The target is bifunctional 4-hydroxy-2-oxoglutarate aldolase/2-dehydro-3-deoxy-phosphogluconate aldolase: MTKPEVRARVGEIGIIPAIRVASALDARFAAETLHQAGIPIAEITLTIPGAIELIGELVREFPDMVVGAGTVLDADHAQRCIDAGAMFLTSTGLDLGVVEVAVKSGILVLPGALTPTEIITAWKAGADLVKVFPCSQLGGEHYIRAMKVALPQINLVAAGGVRQHTLAHYIHAGASAVGVGKDLLPNEAIHKRNVTWLQELAHRFVALVRHAREGGESVVTFK

The starting design is a 65-residue minibinder: DKEEKEELKKEKRALLDEVVEDGEMDEEKADKVEKKINKKIDESDDSIEYLASKMEFLVVDSIND

Predicted complex (target, then binder):
């Protein structure tokens, strides 16, 4: 899958599950269950023991899943994730070393940023999507809207506190996608291997994205 | 338990207050939805985390009624 194809898939899905769990077995269960439920994308957080190995396993076993690495803090880990087959990288903040490694390798990178200067810096460094984090702490969808008004050419991903009731607000504010954690991936559902509950959540979040886009983006029907 | 259920009710009331302030629901409807949520929470043996998930769906669905 090429970088432009990965970028298109991220935007099409509209949801980036941030899989932050205690073990690789839990992370695998979460990624597989969401994939089967119609969310064929996973951000494997590097805080998970064995995360890089898991990335490689998922890429090999599920060729249609968009597998990325999250919480990538330095260029060395960025390179190791890319070598394992990661299709995208995310970071909590802006690290230009991570961005440079991803861009040089032809890998999609979604660096974290908050301020206009950080967002512009990330974009100029080659990020096609900038992850605005943590949105819920700093004005939520109103912040995203302000950034899109000021920087309409920069694609934003809203992350940090995105919930069932706020997802549509972020999409309407102009976010290209949302990063979602525990609201999509409750710890209890993963711990108890509750497939039904996770599938219900996945179906609901997919519907939330679709409905939000239908209300604000009906131009697709005009071809 | 009972203390956790009361905290969940408070969280969902706060959510309804946000929805009303945003103009997505009037106060009369929010009060009806709150009553329904509180009843479902009181009657359920499900975990707090599961209830939180399902009650948020109920709030979102009520906006789109």
């Amino acid at each position: 899958m090429t970088k432009p194809e990965v970028r298109a898939r991220v935007g099409e899905i509209g949801i980036i599950p941030a899989i932050r769990v205690a073990s690789a077995l839990d992370a695998r269960f979460a990624a597989e269950t969401l994939h089967q439920a119609g969310i064929p994308i996973a951000e494997i957080t590097l805080t998970i023991p064995g995360a890089i190995e898991l990335i490689g396993e998922l890429v090999r076993e599920f060729p249609d899943m968009v597998v990325g690495a999250g919480t990538v803090l330095d260029a060395d880990h960025a390179q190791r994730c890319i070598d394992a087959g990661a299709m995208f990288l995310t970071s909590t903040g802006l690290d230009l070393g991570v961005v440079e490694v991803a861009v040089k390798s032809g890998i999609l990178v979604l660096p974290g940023a908050l301020t206009p200067t950080e967002i512009i810096t990330a974009w100029k460094a080659g990020a096609d999507l900038v992850k605005v984090f943590p949105c819920s702490q700093l004005g939520g969808e109103h912040y995203i809207r302000a950034m899109k008004v000021a920087l309409p050419q920069i694609n934003l991903v809203a992350a940090g506190g995105v919930r069932q009731h706020t997802l549509a607000h972020y999409i309407h504010a102009g976010a290209s996608a949302v990063g979602v954690g525990k609201d999509l991936l409750p710890n209890e559902a993963i711990h108890k291997r509750n497939v039904t509950w996770l599938q219900e959540l996945a179906h609901r979040f997919v519907a939330l994205v679709r409905h939000a886009r239908e209300g604000g983006e009906s131009v697709v029907t005009f071809k | 338990d009972k203390e956790e259920k009361e905290e969940l009710k408070k969280e969902k009331r706060a959510l309804l207050d946000e929805v009303v302030e945003d103009g997505e629901m009037d106060e009369e409807k929010a009060d009806k939805v709150e009553k329904k949520i509180n009843k479902k929470i009181d009657e359920s043996d499900d975990s707090i985390e599961y209830l939180a998930s399902k009650m948020e769906f109920l709030v979102v669905d009520s906006i789109n009624d």

Below, residues numbered up to 65 belong to the binder, and those above 100 to the target. The binder's third helix lies across a site that combines the hydrophobic P186, W197 and L201, the charged E188, E200 and R204, and a polar loop carrying R163, Q164 and H165. Its first helix and the following loop face E141, R163, H165 and H169.

Both the structures and the binding outcomes are computed, not measured. Each design is compared with the template, the best design so far, which is initially the starting sequence.

## Design 1: E49R/S53Y

Set against the template, E49R/S53Y is predicted to bind far more weakly. E49 ordinarily hydrogen-bonds to the backbone of N187 and E188, and S53 to W197. The variant cannot be placed reliably. Arginine cannot accept hydrogen bonds as glutamate does, and tyrosine may be too bulky, so either edit could be responsible.

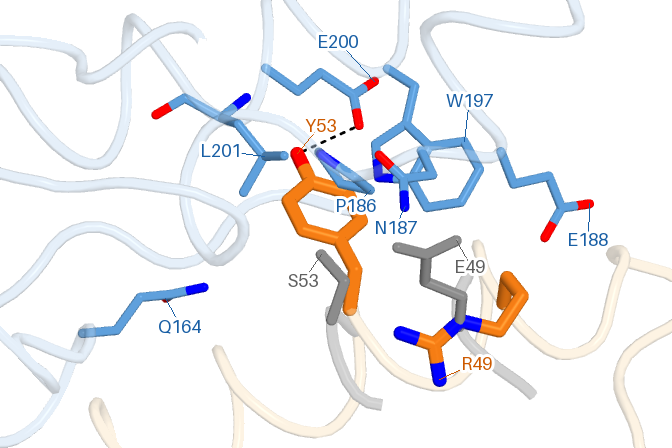
E49R/S53Y near Q164, N187, E188 and W197, with old side chains gray, new ones orange and target residues blue. Dashes in these pictures mark polar contacts in a single prediction; some don't hold up in repeat predictions, and the text doesn't count them.

## Design 2: K12H/Y50D

With K12H/Y50D, predicted binding holds steady. H12 removes a positive charge near R163, and D50 still touches W197 while adding a hydrogen bond. The binder shifts, however, and E49 loses its bonds to the target backbone. Gains and losses may cancel, and the template stays.

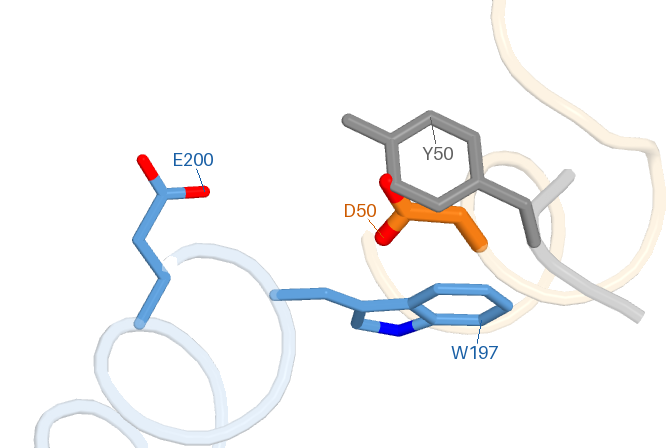
Y50D beside target W197 and E200.

## Design 3: E18L/S47V/Y50K

If E18L/S47V/Y50K is made, the template is expected to remain much the better binder. The edits replace a glutamate grazing H165, a serine hydrogen-bonded to E188 and a ring resting on W197. No dependable complex emerges to show which change matters.

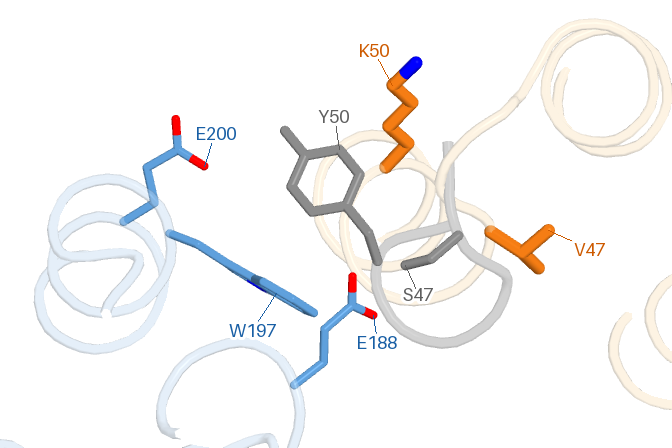
Y50K and S47V, overlaid on the template's pose, with target E188, W197 and E200.

## Design 4: L15Y/E49D

The binder bearing L15Y/E49D is predicted to hold the target less well than the template. Y15 adds hydrogen bonds to H165 and reaches R163. D49, one carbon shorter than glutamate, loses P186, W197 and the backbone bonds to N187 and E188, which suggests that reach matters here.

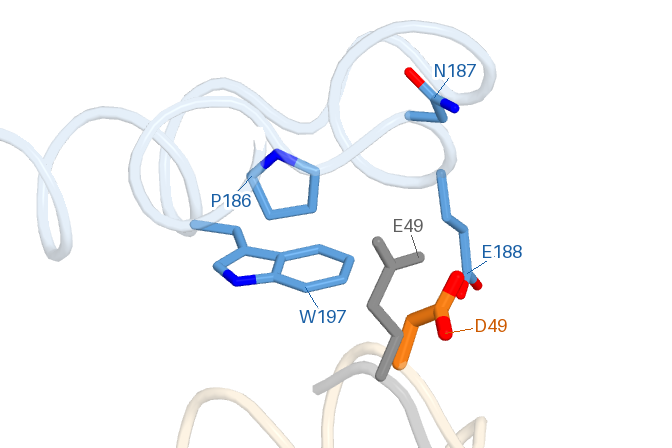
E49D with target P186, N187, E188 and W197.

## Design 5: E49N/S53L/F57H

Compared with the template, E49N/S53L/F57H has far weaker computed binding. It removes the carboxylate at 49 and the hydroxyl at 53, and puts a polar ring where F57 meets Q164, L201 and R204. The resulting pose is too uncertain to interpret.

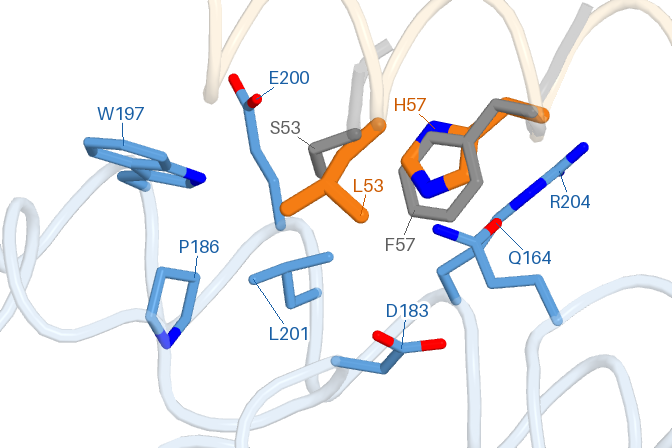
F57H and S53L among target Q164, W197, L201 and R204.

## Design 6: E24Q/E49D/E56L

The prediction for E24Q/E49D/E56L is that binding deteriorates. Q24 keeps the hydrogen bond to H169 and adds one to the H165 backbone, but D49 again loses its backbone bonds. L56 touches only Q164, whereas E56 also pairs with R163 and hydrogen-bonds to the loop. Leucine may suit these polar surroundings poorly.

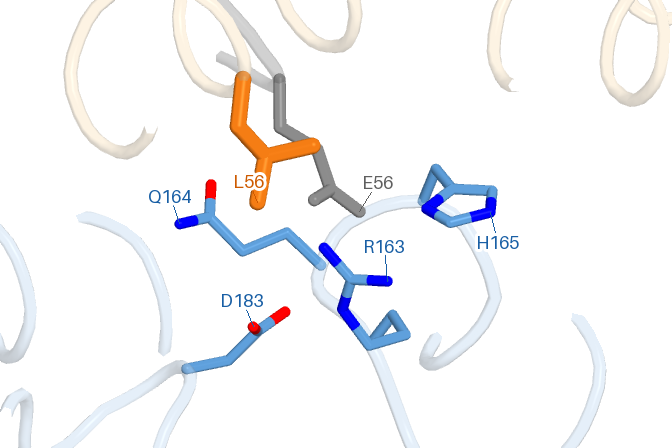
E56L with target R163, Q164, H165 and D183.

## Design 7: E24P/S53G

Making E24P/S53G leaves the template the better predicted binder. Proline gives up the hydrogen bond to H169, and glycine has no side chain to offer W197. The binder shifts and the K54 salt bridge to E200 opens, so the replaced residues may help keep it seated.

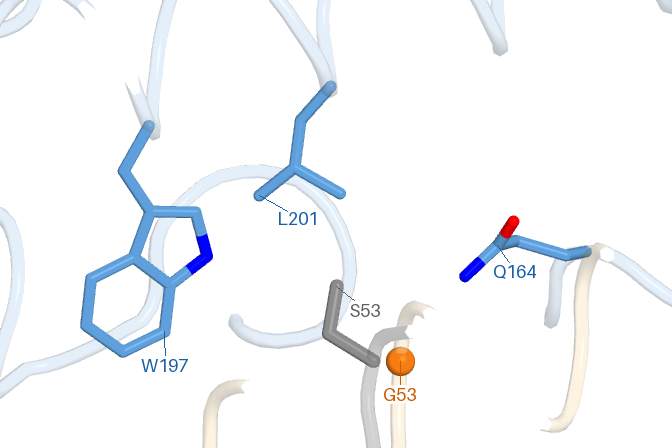
S53G near target Q164, W197 and L201.

## Design 8: L15Y/E56L

A binder carrying L15Y/E56L is expected to attach far less well than the template. L15 and E56 both contact H165, so enlarging one while making the other nonpolar may spoil the fit around that loop. Without a trustworthy pose, this remains conjecture.

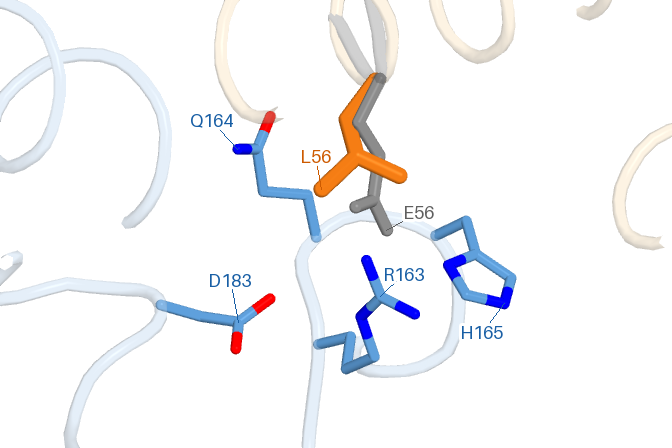
E56L, overlaid on the template's pose, with target R163, Q164, H165 and D183.

## Design 9: E24N/E56K

Relative to the template, E24N/E56K binds more weakly in the model. K56 forms a salt bridge with D183 but brings a positive charge close to R163, exchanging one charge conflict for another. N24 also loses the hydrogen bond to H169.

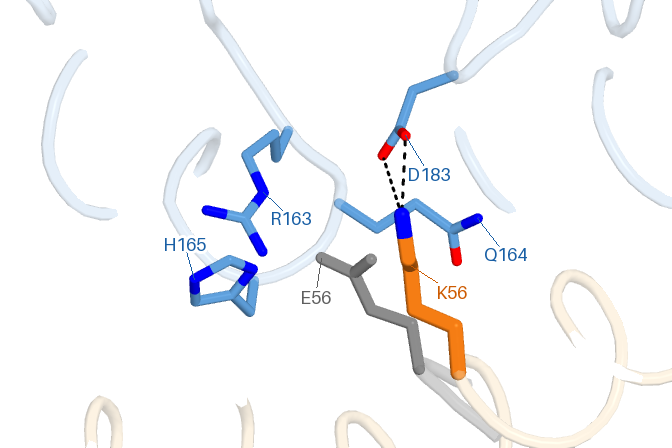
E56K with target R163, Q164, H165 and D183.

## Design 10: D22H/K54R

For D22H/K54R, predicted binding improves. D22 sits near the similarly charged E141, whereas H22 hydrogen-bonds to it and rests against H169. R54 preserves the salt bridge with E200. Relief of repulsion at 22 is the likelier explanation, though the edits are not tested separately. This design becomes the template.

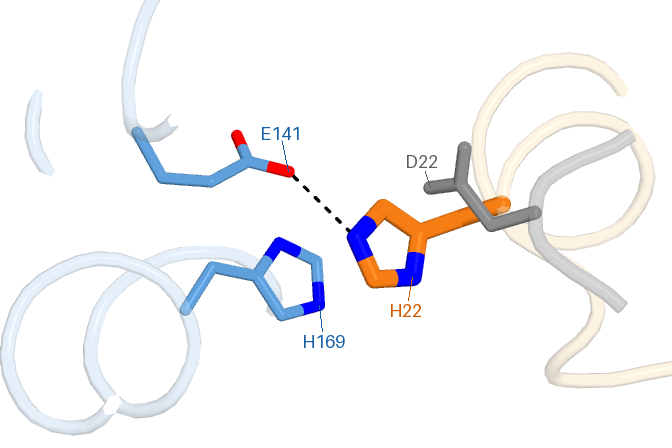
D22H beside target E141 and H169.

## Design 11: S47H/F57S

If S47H/F57S is introduced, the template is about matched in predicted affinity. H47 touches E188 without serine's hydrogen bond. S57 gives up the ring's packing against Q164, E200 and L201 but hydrogen-bonds to Q164 and R204, which may compensate. Neither edit is kept.

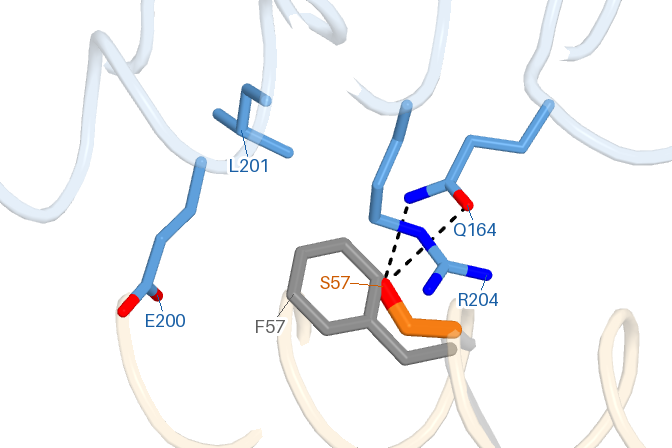
F57S among target Q164, E200, L201 and R204.

## Design 12: E18L/E56L

The binder with E18L/E56L is predicted to grip far more weakly than the template. L18 loses the hydrogen bond to H165, while L56 lies against Q164 and H165 with no salt bridge to R163. Covering polar groups with a side chain that cannot hydrogen-bond is plausibly costly.

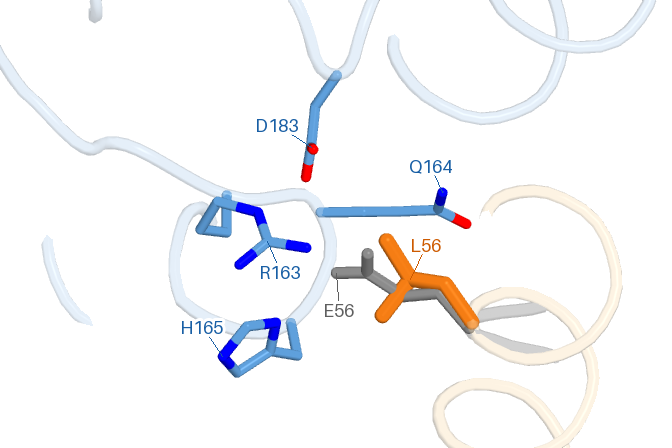
E56L beside target R163, Q164, H165 and D183.

## Design 13: L15I/S53T

Against the template, L15I/S53T is predicted to bind more tightly. I15 maintains the packing against H165. T53 keeps serine's hydrogen bond to W197 and also reaches L201, probably through its extra methyl group. Nearby, E56 gains a hydrogen bond to H165. Both edits pass into the template.

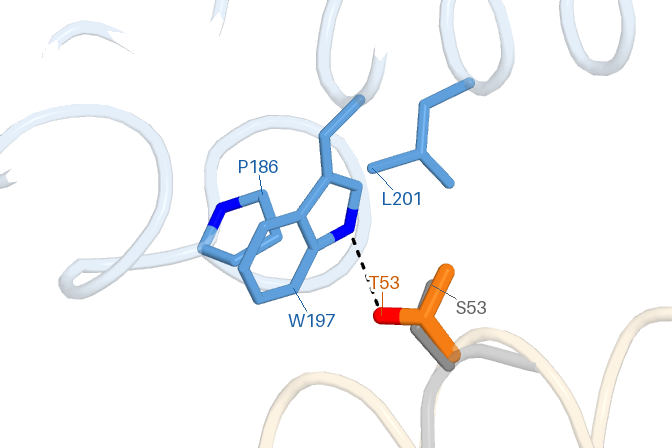
S53T with target P186, W197 and L201.

## Design 14: K12Q/T53W

The computed result for K12Q/T53W is that binding declines. Q12 removes the like charge near R163, but W53 forfeits the hydrogen bond to W197, and F57 loses its packing against Q164 and L201. The large indole seems to crowd its neighbor one helical turn away.

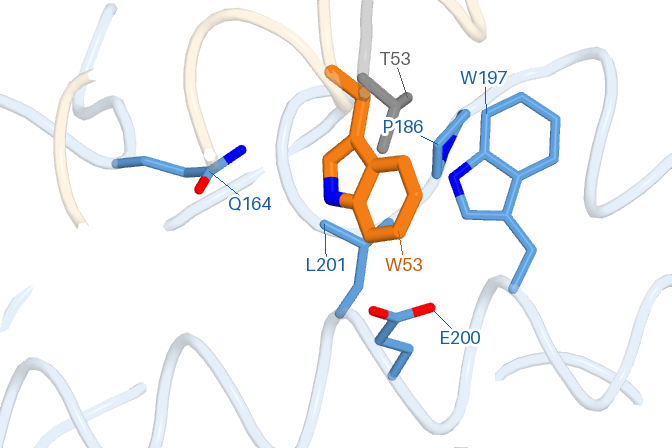
T53W among target Q164, W197, E200 and L201.

## Design 15: D1N/E24D/E56N

Once D1N/E24D/E56N is made, the template is outperformed in predicted binding. Position 1 has no lasting target contact, and D24 retains the hydrogen bond to H169. N56 only brushes the target, giving up the R163 salt bridge but escaping repulsion from D183. That relief may help, although the contacts do not fully explain the gain. All three edits are carried forward.

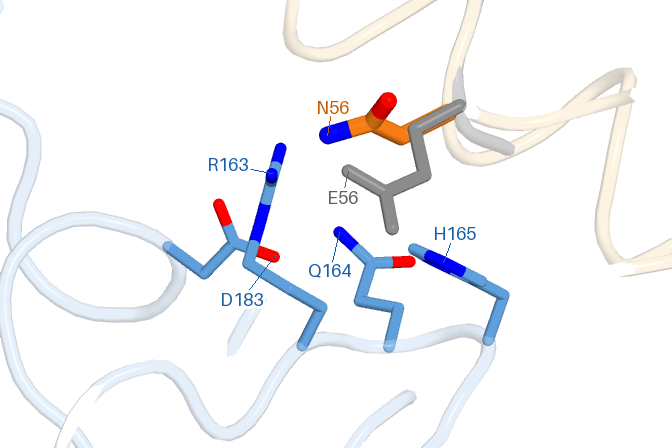
E56N with target R163, Q164, H165 and D183.

## Design 16: E11L/I15Y/D61E

The binder bearing E11L/I15Y/D61E is expected to hold far less tightly than the template. L11 loses a salt bridge to R163, while E61 preserves the one to R204. Y15 adds hydrogen bonds to H165, yet V60 loses contact with that histidine, perhaps through crowding.

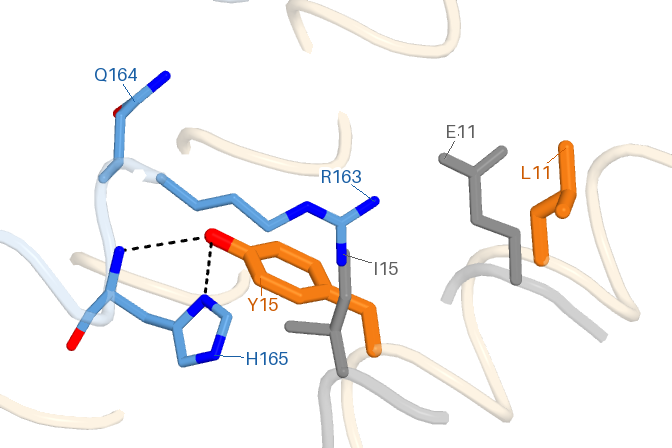
I15Y and E11L near target R163, Q164 and H165.

## Design 17: I15Y/H22S

Beside the template, I15Y/H22S shows far weaker modelled binding. S22 lacks histidine's hydrogen bond to E141 and scarcely reaches H169. Y15 again bonds to H165, but E18 and V60 lose their hold on it. Tyrosine's new contacts appear to come at its neighbors' expense.

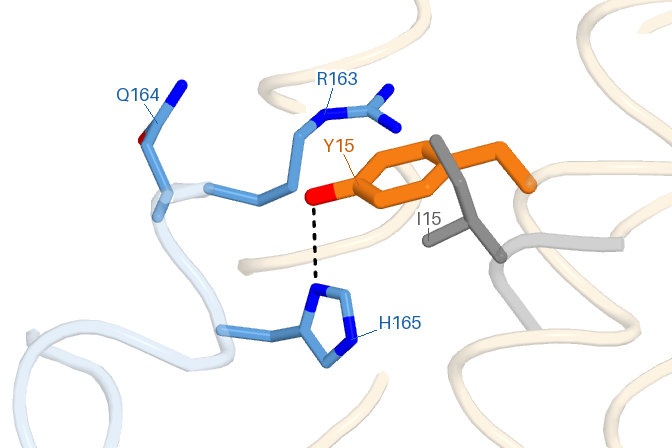
I15Y with target R163, Q164 and H165.

## Design 18: D24N/N56Y/F57D

With D24N/N56Y/F57D, predicted binding falls sharply. D57 forms a salt bridge with R204 in place of phenylalanine's broad packing, and Y56 leans on Q164 and R204. The binder shifts, and N24 bonds to E217 instead of H169. No single edit can be blamed.

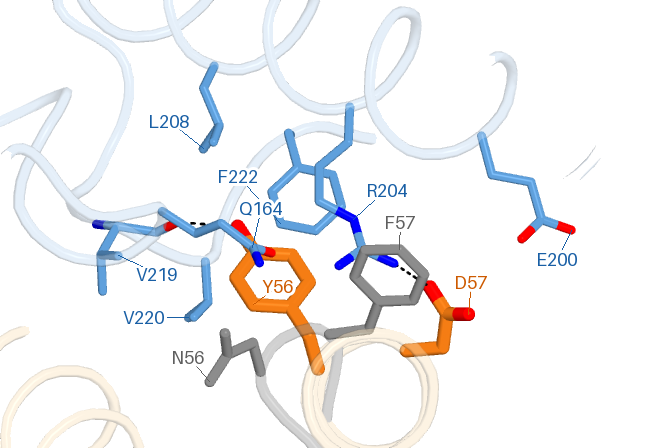
N56Y and F57D near target Q164, E200, R204 and L208.

## What the target favors

The best design overall is design 15, which is predicted to bind far better than the starting sequence and carries D1N/L15I/D22H/E24D/S53T/K54R/E56N: NKEEKEELKKEKRAILDEVVEHGDMDEEKADKVEKKINKKIDESDDSIEYLATRMNFLVVDSIND

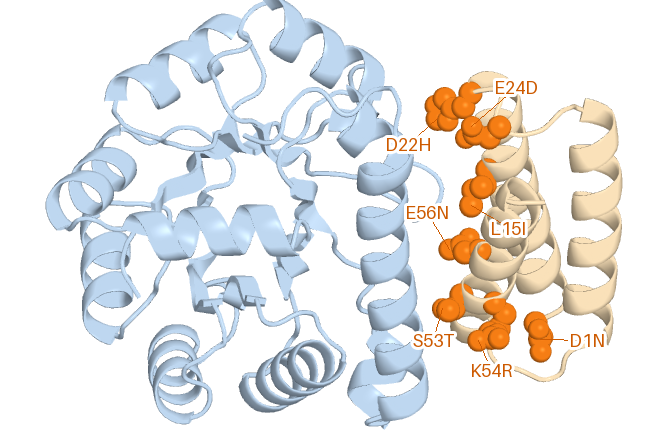
The final complex, with the target pale blue, the binder pale orange and side chains that differ from the start as orange spheres.

Because the edits come in groups, preferences at single positions are inferences. On the binder's third helix, the predictions favor glutamate at 49, long enough to reach the backbone of N187 and E188, and a small hydroxyl-bearing residue at 53, preferably threonine, against W197 and L201. A positive residue at 54 and an acidic one at 61 complement E200 and R204. Y50, F57 and V60 supply packing, though designs containing D50 or S57 hold level. At 56, between the opposite charges of R163 and D183, small, neutral asparagine appears suitable.

On the first helix and its loop, the predictions favor glutamates at 11 and 18 for R163 and H165, aliphatic residues at 15 and 19 against H165, histidine at 22 for E141, and a hydrogen-bond partner for H169 at 24. They disfavor designs with tyrosine at 15, a replacement for E49, glycine or a bulky residue at 53, or leucine, lysine or tyrosine at 56.